Engineer: The surface our minibinder covers is a stretch of helices and loops on peptide deformylase from Caligidae, where aromatic and aliphatic side chains lie among charged ones.

The target is: MRTTLYRCIHQPSKSWLELFDKRMQRAAKEMHQTLPPYEHVVQIGDPILRGKVEEIPLSEIKTPFINSIADKLLHVLKKYDAVGVSAPQIGTPIAMFAVGFTKSQIKSWSTETVAKEGMEPIDPPRVVINPRIDIIDSSSSTHREGCCSLYGFSAQVARYRKVLLKGYNIHGEAFEWLATDWTARIIQHEMDHLSGKLFIDPPTSTQTLEFNYWQSVNNRKGNFKMSYSGVGASHKLFPFKIFFRQS

The starting binder, 67 residues long, is: MKMNAKEFSLFVVAIKHWIRSMGLARIEEMISYFANSDDPGYQELARLMRAALAELRRQGIDPEKLN

Predicted complex (target, then binder):
């Protein structure tokens, strides 16, 4: 008889959510299906990008399933080297997004440019639940934006310079965030996703729409391939560089 | 049913959001897949998912309107 065997019997069990998720994922694989929340970003044409988005009841914010969606959103944000990702983009029609970027993502820009454009890092990333915005400064600026859901495309987009964001964090605590310039732009981009809007929608002119790799298509005589998984494109022309391109 | 009442209430929240994401028809397809399996874990999951649908309806939440 060993006390080690007795202690093995008393090992902590896995959470019901983990066991349930494993069974769902196994069954989905057997059925040749992929379940949301996704580890990838959905693309234009997916109805969820235009669909209704539901607010999360406050009593549900701290539940394990909602926390798991927030965790997946943060994972996808990092995987795609993105500055913002919304829950609809990972197949979940709820009022949640994550925003964030690091000093290393902006280090190629001059200190003067970073200060002038208001490019303050958002590190660690922030998850915002049930967001609402108030326009504080309705003057606008126009800059080139991209989106993981229109991968490789960008256009000139006008945004308000200053907004007040109100929402809840993953702990269910209300907060306010006065955002300016680039941060305000990122927030408005993600707010649009929660209203079924994309950066190419009016008033954006589609005449400014660009496939960022059009030269590569020509140089390769049309033999150009893209991955939508994020891994192969994480460090090159992903949303951070596209989002901050000069007009 | 091996879930306590609190765990079941959290499971109902999860099912609600899966219906929002995939639609009721897809959830019912998964329930049928689980129910027709010889795996006792799958059969138990089918029962729990059906119970969650019934609980949503009892709460006045129409699963057909979630997607």
């Amino acid at each position: 008889m060993r006390t080690t065997l007795y202690r093995c019997i008393h090992q902590p069990s896995k959470s019901w959510l983990e066991l349930f998720d494993k069974r769902m994922q196994r069954a989905a694989k057997e059925m040749h299906q992929t379940l949301p929340p996704y580890e990838h970003v959905v693309q234009i044409g997916d109805p969820i990008l235009r669909g209704k988005v539901e607010e999360i009841p406050l009593s549900e914010i701290k539940t394990p399933f909602i926390n798991s969606i927030a965790d997946k959103l943060l994972h996808v944000l990092k995987k795609y080297d993105a500055v913002g990702v919304s829950a609809p983009q990972i197949g979940t029609p709820i009022a949640m997004f994550a925003v964030g970027f690091t000093k290393s993502q902006i280090k190629s820009w001059s200190t003067e440019t970073v200060a002038k454009e208001g490019m303050e890092p958002i590190d660690p990333p922030r998850v915002v639940i049930n967001p609402r915005i108030d326009i504080i400064d309705s003057s606008s600026s126009t800059h080139r934006e991209g989106c993981c859901s229109l991968y490789g495309f960008s256009a000139q987009v006008a945004r308000y310079r200053k907004v007040l964001l109100k929402g809840y964090n993953i702990h269910g605590e209300a907060f306010e965030w006065l955002a300016t310039d680039w941060t305000a732009r990122i927030i408005q981009h993600e707010m649009d996703h929660l209203s079924g809007k994309l950066f190419i929608d009016p008033p954006t002119s589609t005449q400014t729409l660009e496939f960022n790799y059009w030269q590569s298509v020509n140089n390769r005589k049309g033999n150009f391939k893209m991955s939508y998984s994020g891994v192969g494109a994480s460090h090159k022309l992903f949303p951070f560089k596209i989002f901050f391109r000069q007009s | 049913m091996k879930m306590n009442a609190k765990e079941f209430s959290l499971f109902v929240v999860a099912i609600k959001h899966w219906i929002r994401s995939m639609g009721l028809a897809r959830i019912e397809e998964m329930i049928s897949y689980f129910a027709n399996s010889d795996d006792p874990g799958y059969q138990e999951l089918a029962r729990l998912m059906r119970a969650a649908l019934a609980e949503l309806r009892r709460q006045g939440i129409d699963p057909e309107k979630l997607n």

Analyst: The binder's first helix runs along target Trp16, Phe20, Phe65 and Glu60. Its second covers target Met24, Ala27 and Met31, and its third meets Phe20 and Arg23. Every structure and binding outcome here comes from computation rather than measurement.

Engineer: Is H17K predicted to be a gain-of-affinity replacement?

Analyst: No, predicted affinity is about unchanged. Binder His17, in the first helix, hydrogen-bonds to target Glu60 and rests against Phe65 and Ile66. Lysine finds no lasting partner, and binder Leu10 loses its contacts too. New ones, such as binder Trp18 against target Pro36, may compensate. His17 stays.

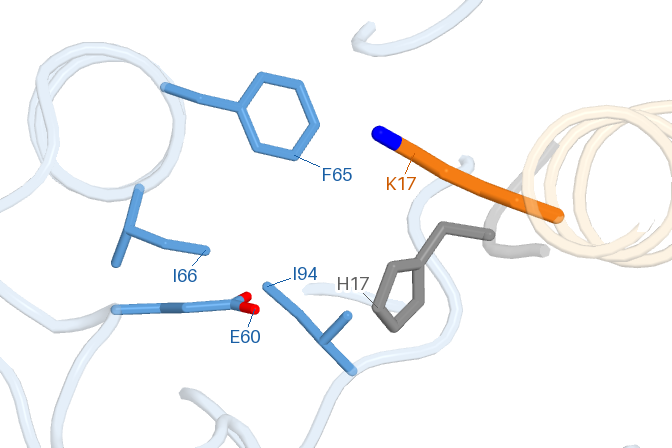
H17K, with the old side chain gray, the new one orange, and target Glu60, Phe65, Ile66 and Ile94 blue. Each close-up shows one of several predicted models, with close polar atoms joined by dashes; the text counts only contacts that most of the models share.

Engineer: If R20Y were adopted, would it be worth keeping?

Analyst: No, predicted binding declines sharply. Binder Arg20, in the first helix, lies against the target's loop residues Glu54 and Pro93. The mutant cannot be placed reliably on the target, so there are no new contacts to explain the loss.

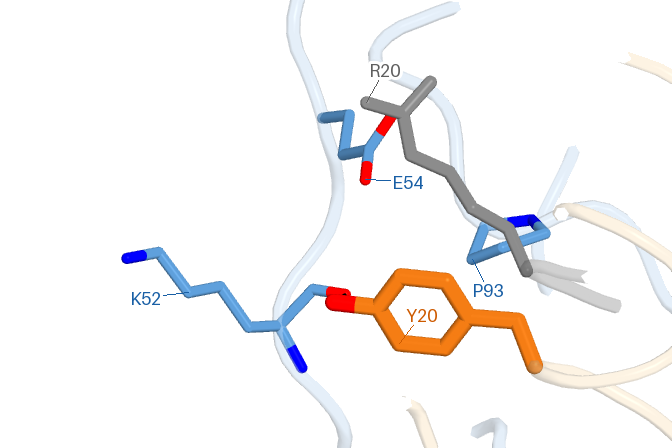
R20Y with target Lys52, Glu54 and Pro93.

Engineer: Is the R26K mutant likely to gain or lose affinity?

Analyst: Likely neither; affinity is expected to hold. Binder Arg26, in the second helix, hydrogen-bonds to target Gln33. Lysine, also a long, positive donor, preserves that bond. The starting design stands.

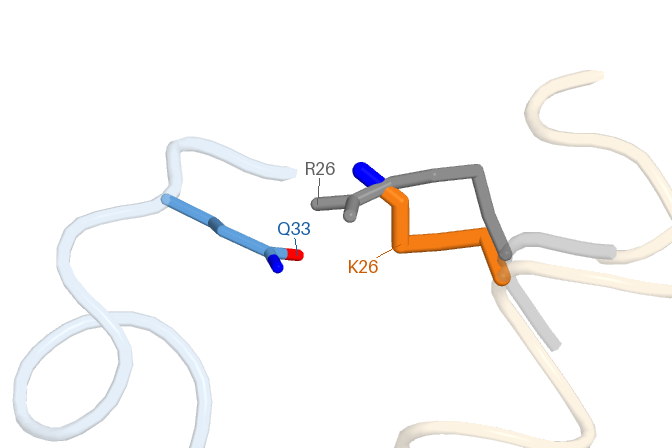
R26K with target Gln33.

Engineer: Is the R20M mutant worse at binding than the best design so far?

Analyst: No, it is computed to be equivalent. Methionine touches target Glu54 and Pro93 as arginine does, suggesting that the charge is dispensable. Binder Lys16 and His17 gain polar contacts with target Glu54 while binder Leu10 disengages. Arg20 stays.

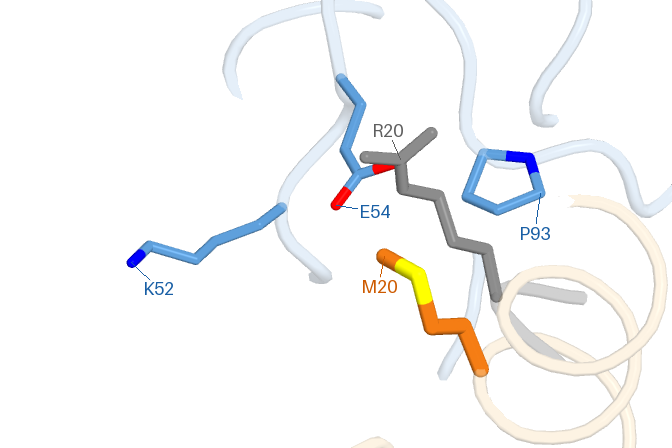
R20M with target Lys52, Glu54 and Pro93.

Engineer: Does E7M bring a gain in affinity?

Analyst: No, it reduces predicted affinity and is dropped. Binder Glu7, early in the first helix, leans on target Trp16. In the mutant the binder shifts, putting methionine against target Glu60 and Phe65 and taking binder Leu10 off its partners. The greasier side chain may favor a placement that fits less well overall.

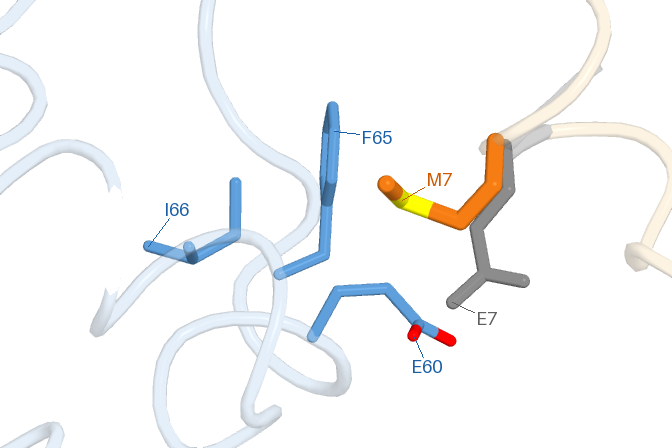
E7M with target Glu60, Phe65 and Ile66, the old binder laid onto the new pose.

Engineer: Would M30Y be worth keeping for binding?

Analyst: Yes, modelled binding improves greatly. Binder Met30, in the second helix, sits among target Met24, Ala27, Met31 and Leu35. Tyrosine keeps those neighbors, reaches Ala28 and hydrogen-bonds to Gln33. Alanines leave room on a helix face, and a broad ring plausibly fills it better than a thin, flexible chain. This becomes the best design so far.

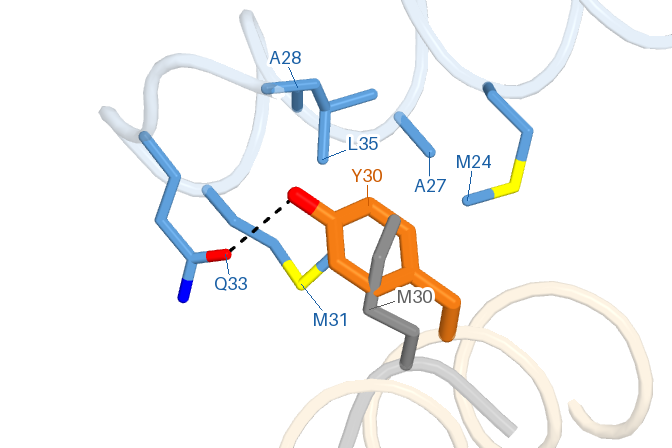
M30Y with target Met24, Ala27, Ala28, Met31, Gln33 and Leu35.

Engineer: On that design, is K2Y likely to gain or lose affinity?

Analyst: Neither, by the prediction. Binder position 2 is in the opening loop, where neither lysine nor tyrosine engages the target consistently. Lys2 stays.

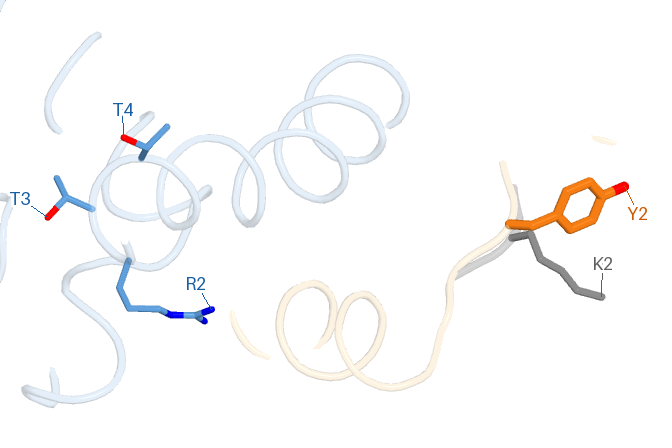
K2Y with target Arg2, Thr3 and Thr4.

Engineer: Does the L10E mutant bind worse than the best design so far?

Analyst: No, it is predicted to bind better. Binder Leu10, in the first helix, contacts target Trp16, Thr63 and Pro64. Glutamate retains that packing and adds a hydrogen bond to Trp16. A carboxylate can accept a bond from the indole NH, which leucine cannot, and that may explain the gain. Glu10 is carried forward with Tyr30.

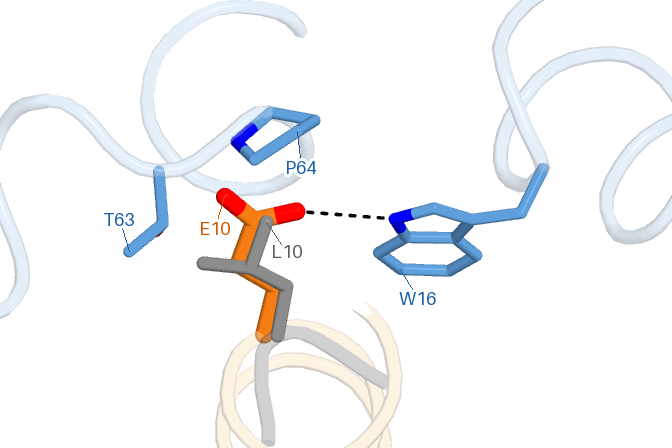
L10E with target Trp16, Thr63 and Pro64.

Engineer: Is Y33I a gain-of-affinity replacement?

Analyst: No, computed affinity falls. Binder Tyr33, in the second helix, spans target Ala27, Glu30 and Met31 and hydrogen-bonds to Glu30. Isoleucine reaches only Met31, so the short, branched side chain probably covers too little of this helix. Tyr33 stays.

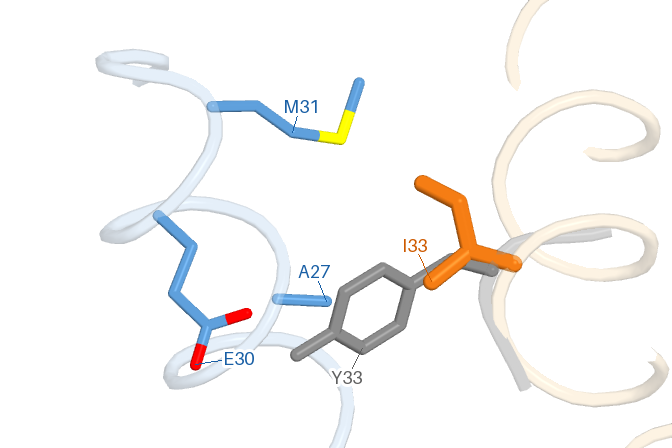
Y33I with target Ala27, Glu30 and Met31.

Engineer: If F11L were adopted, would it earn its place?

Analyst: No, predicted binding declines. Binder Phe11, in the first helix, nestles against target Trp16 and Phe20. Leucine touches both, but may fit these aromatic partners less fully than a ring does. Binder Met1 also loses target Phe20, and binder Ala14 loses target Trp16. Phe11 stays.

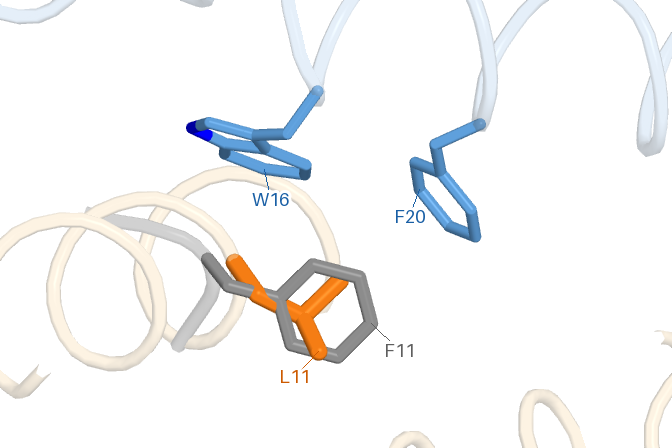
F11L with target Trp16 and Phe20.

Engineer: Should we expect the W18L mutant to gain or lose affinity?

Analyst: It is expected to gain. Binder Trp18, in the first helix, contacts target Phe20, Met24, Leu35, Pro36 and Phe65, while leucine keeps only the phenylalanines. The contacts alone do not explain the improvement, though tryptophan may be too bulky to sit comfortably here. Leu18 joins Glu10 and Tyr30 in the best design so far.

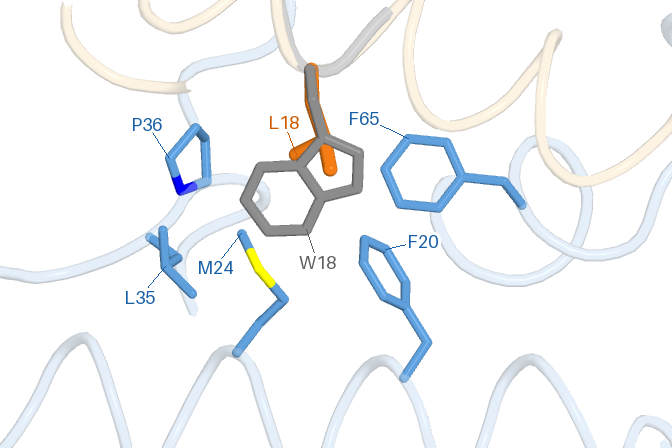
W18L with target Phe20, Met24, Leu35, Pro36 and Phe65.

Engineer: Is the Y42D mutant a worse binder than that design?

Analyst: No, it is modelled as equivalent. Binder Tyr42, in the third helix, lies against target Arg23. Aspartate instead forms salt bridges with target Arg23 and Arg26. Target Arg23 also pairs with binder Asp39 but loses its hydrogen bond to the backbone of binder Gly41. Charge pairing seems to offset what is lost, and Tyr42 stays.

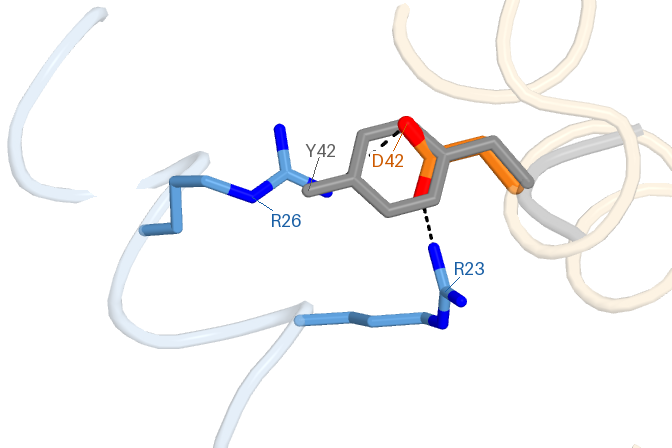
Y42D with target Arg23 and Arg26.

Engineer: Does E29K raise affinity?

Analyst: No, predicted affinity is essentially unchanged. Binder Glu29, in the second helix, hydrogen-bonds to target Gln33, whereas lysine only grazes Met31. A new bond from binder Arg26 to the backbone of target Thr34 may make up the difference. Glu29 stays.

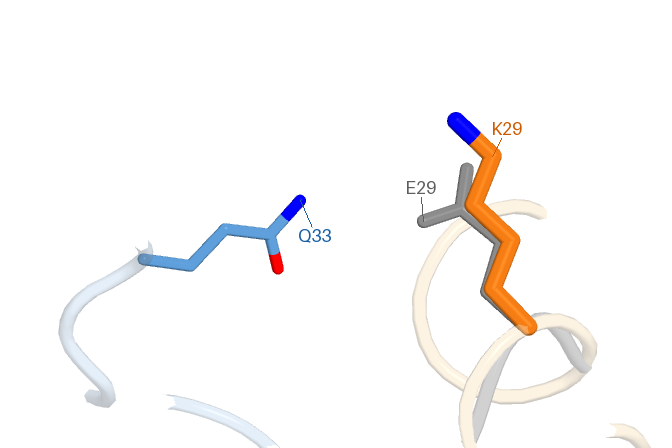
E29K with target Gln33.

Engineer: Would R20Y be worth keeping in the present design?

Analyst: Not especially; computed binding barely changes, so Arg20 stays. Tyrosine takes over arginine's contacts with target Glu54 and Pro93. The same replacement fares far worse in the starting design, so perhaps the revised interface holds the binder in place well enough to tolerate it.

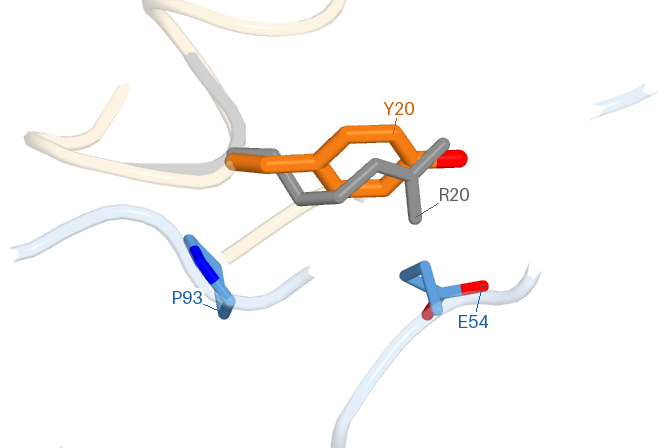
R20Y with target Glu54 and Pro93.

Engineer: Is the Y30F mutant likely to gain or lose affinity?

Analyst: Likely neither; predicted affinity holds. Without the hydroxyl, binder residue 30 loses target Gln33 but still covers Met24, Ala27, Ala28, Met31 and Leu35. That points to the ring as the main benefit of M30Y, although binder Arg26 gains a bond to the backbone of target Thr34 that could mask a loss. Tyr30 stays.

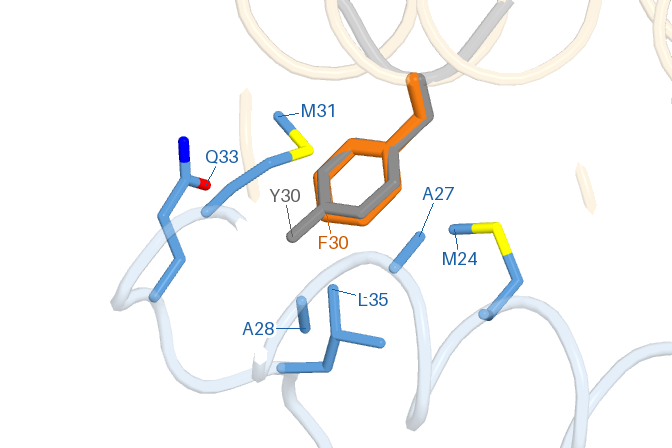
Y30F with target Met24, Ala27, Ala28, Met31, Gln33 and Leu35.

Engineer: Is the V13Y mutant worse at binding than the best design so far?

Analyst: Yes, it is predicted to be far worse. Binder Val13, in the first helix, touches target Glu60. Tyrosine also reaches Pro57, Phe65 and Ile66, but Glu60 loses its salt bridge with binder Lys16 and its hydrogen bond with binder His17. Lys16 turns to target Glu54, and binder Glu10 leaves target Pro64. The ring probably crowds its neighbors out of position, and Val13 stays.

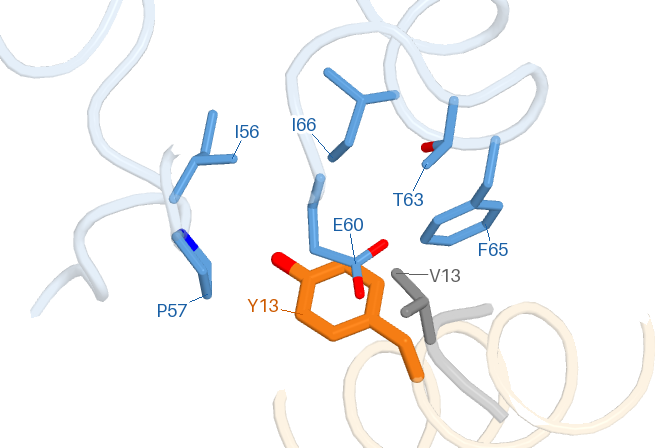
V13Y with target Ile56, Pro57, Glu60, Thr63, Phe65 and Ile66.

Engineer: Is R20A a gain-of-affinity replacement?

Analyst: No, modelled affinity is about the same. Alanine gives up arginine's contact with target Glu54 and only brushes Pro93, which suggests that binder position 20 contributes little here. Arg20 stays.

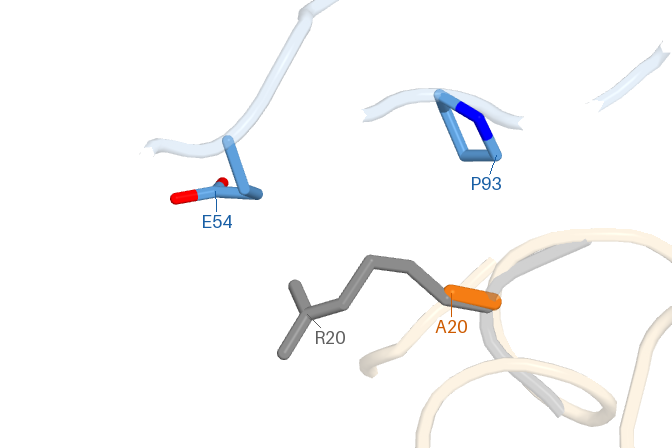
R20A with target Glu54 and Pro93.

Engineer: Which design ranks best overall?

Analyst: The one carrying L10E, W18L and M30Y. It is predicted to bind far better than the start, with a confidently modelled interface.

Its sequence is: MKMNAKEFSEFVVAIKHLIRSMGLARIEEYISYFANSDDPGYQELARLMRAALAELRRQGIDPEKLN

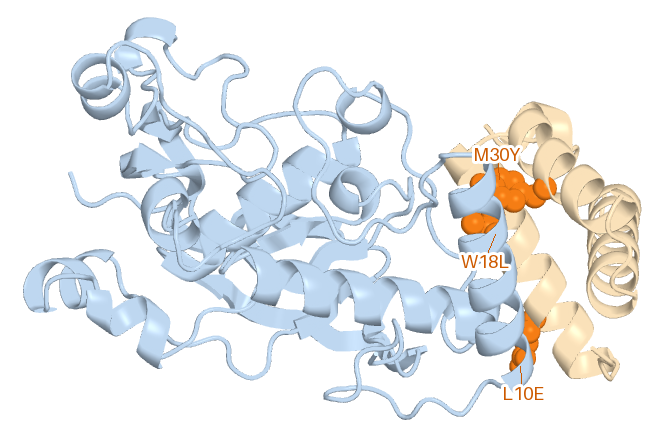
The final complex, with the target pale blue, the binder pale orange and the side chains that differ from the start as orange spheres.

Engineer: What does this target want from a binder?

Analyst: The predictions favor hydrophobic side chains sized to each site. On the binder's second helix, that means an aromatic ring at 30 over target Met24, Ala27, Ala28 and Met31, and tyrosine at 33 beside it. On the first helix, they favor phenylalanine at 11 against target Trp16 and Phe20, leucine at 18 against Phe20 and Phe65, and glutamate at 10 to hydrogen-bond with Trp16. A compact valine at 13 appears to leave binder Lys16 and His17 free to engage target Glu60.

They disfavor a bulky ring at binder position 13, methionine at 7, and trading the rings at 11 or 33 for branched aliphatic side chains. Binder positions 2, 17, 26, 29 and 42 tolerate the replacements tried without a predicted gain. Position 20 is mostly permissive too, but its response to tyrosine depends on the rest of the design.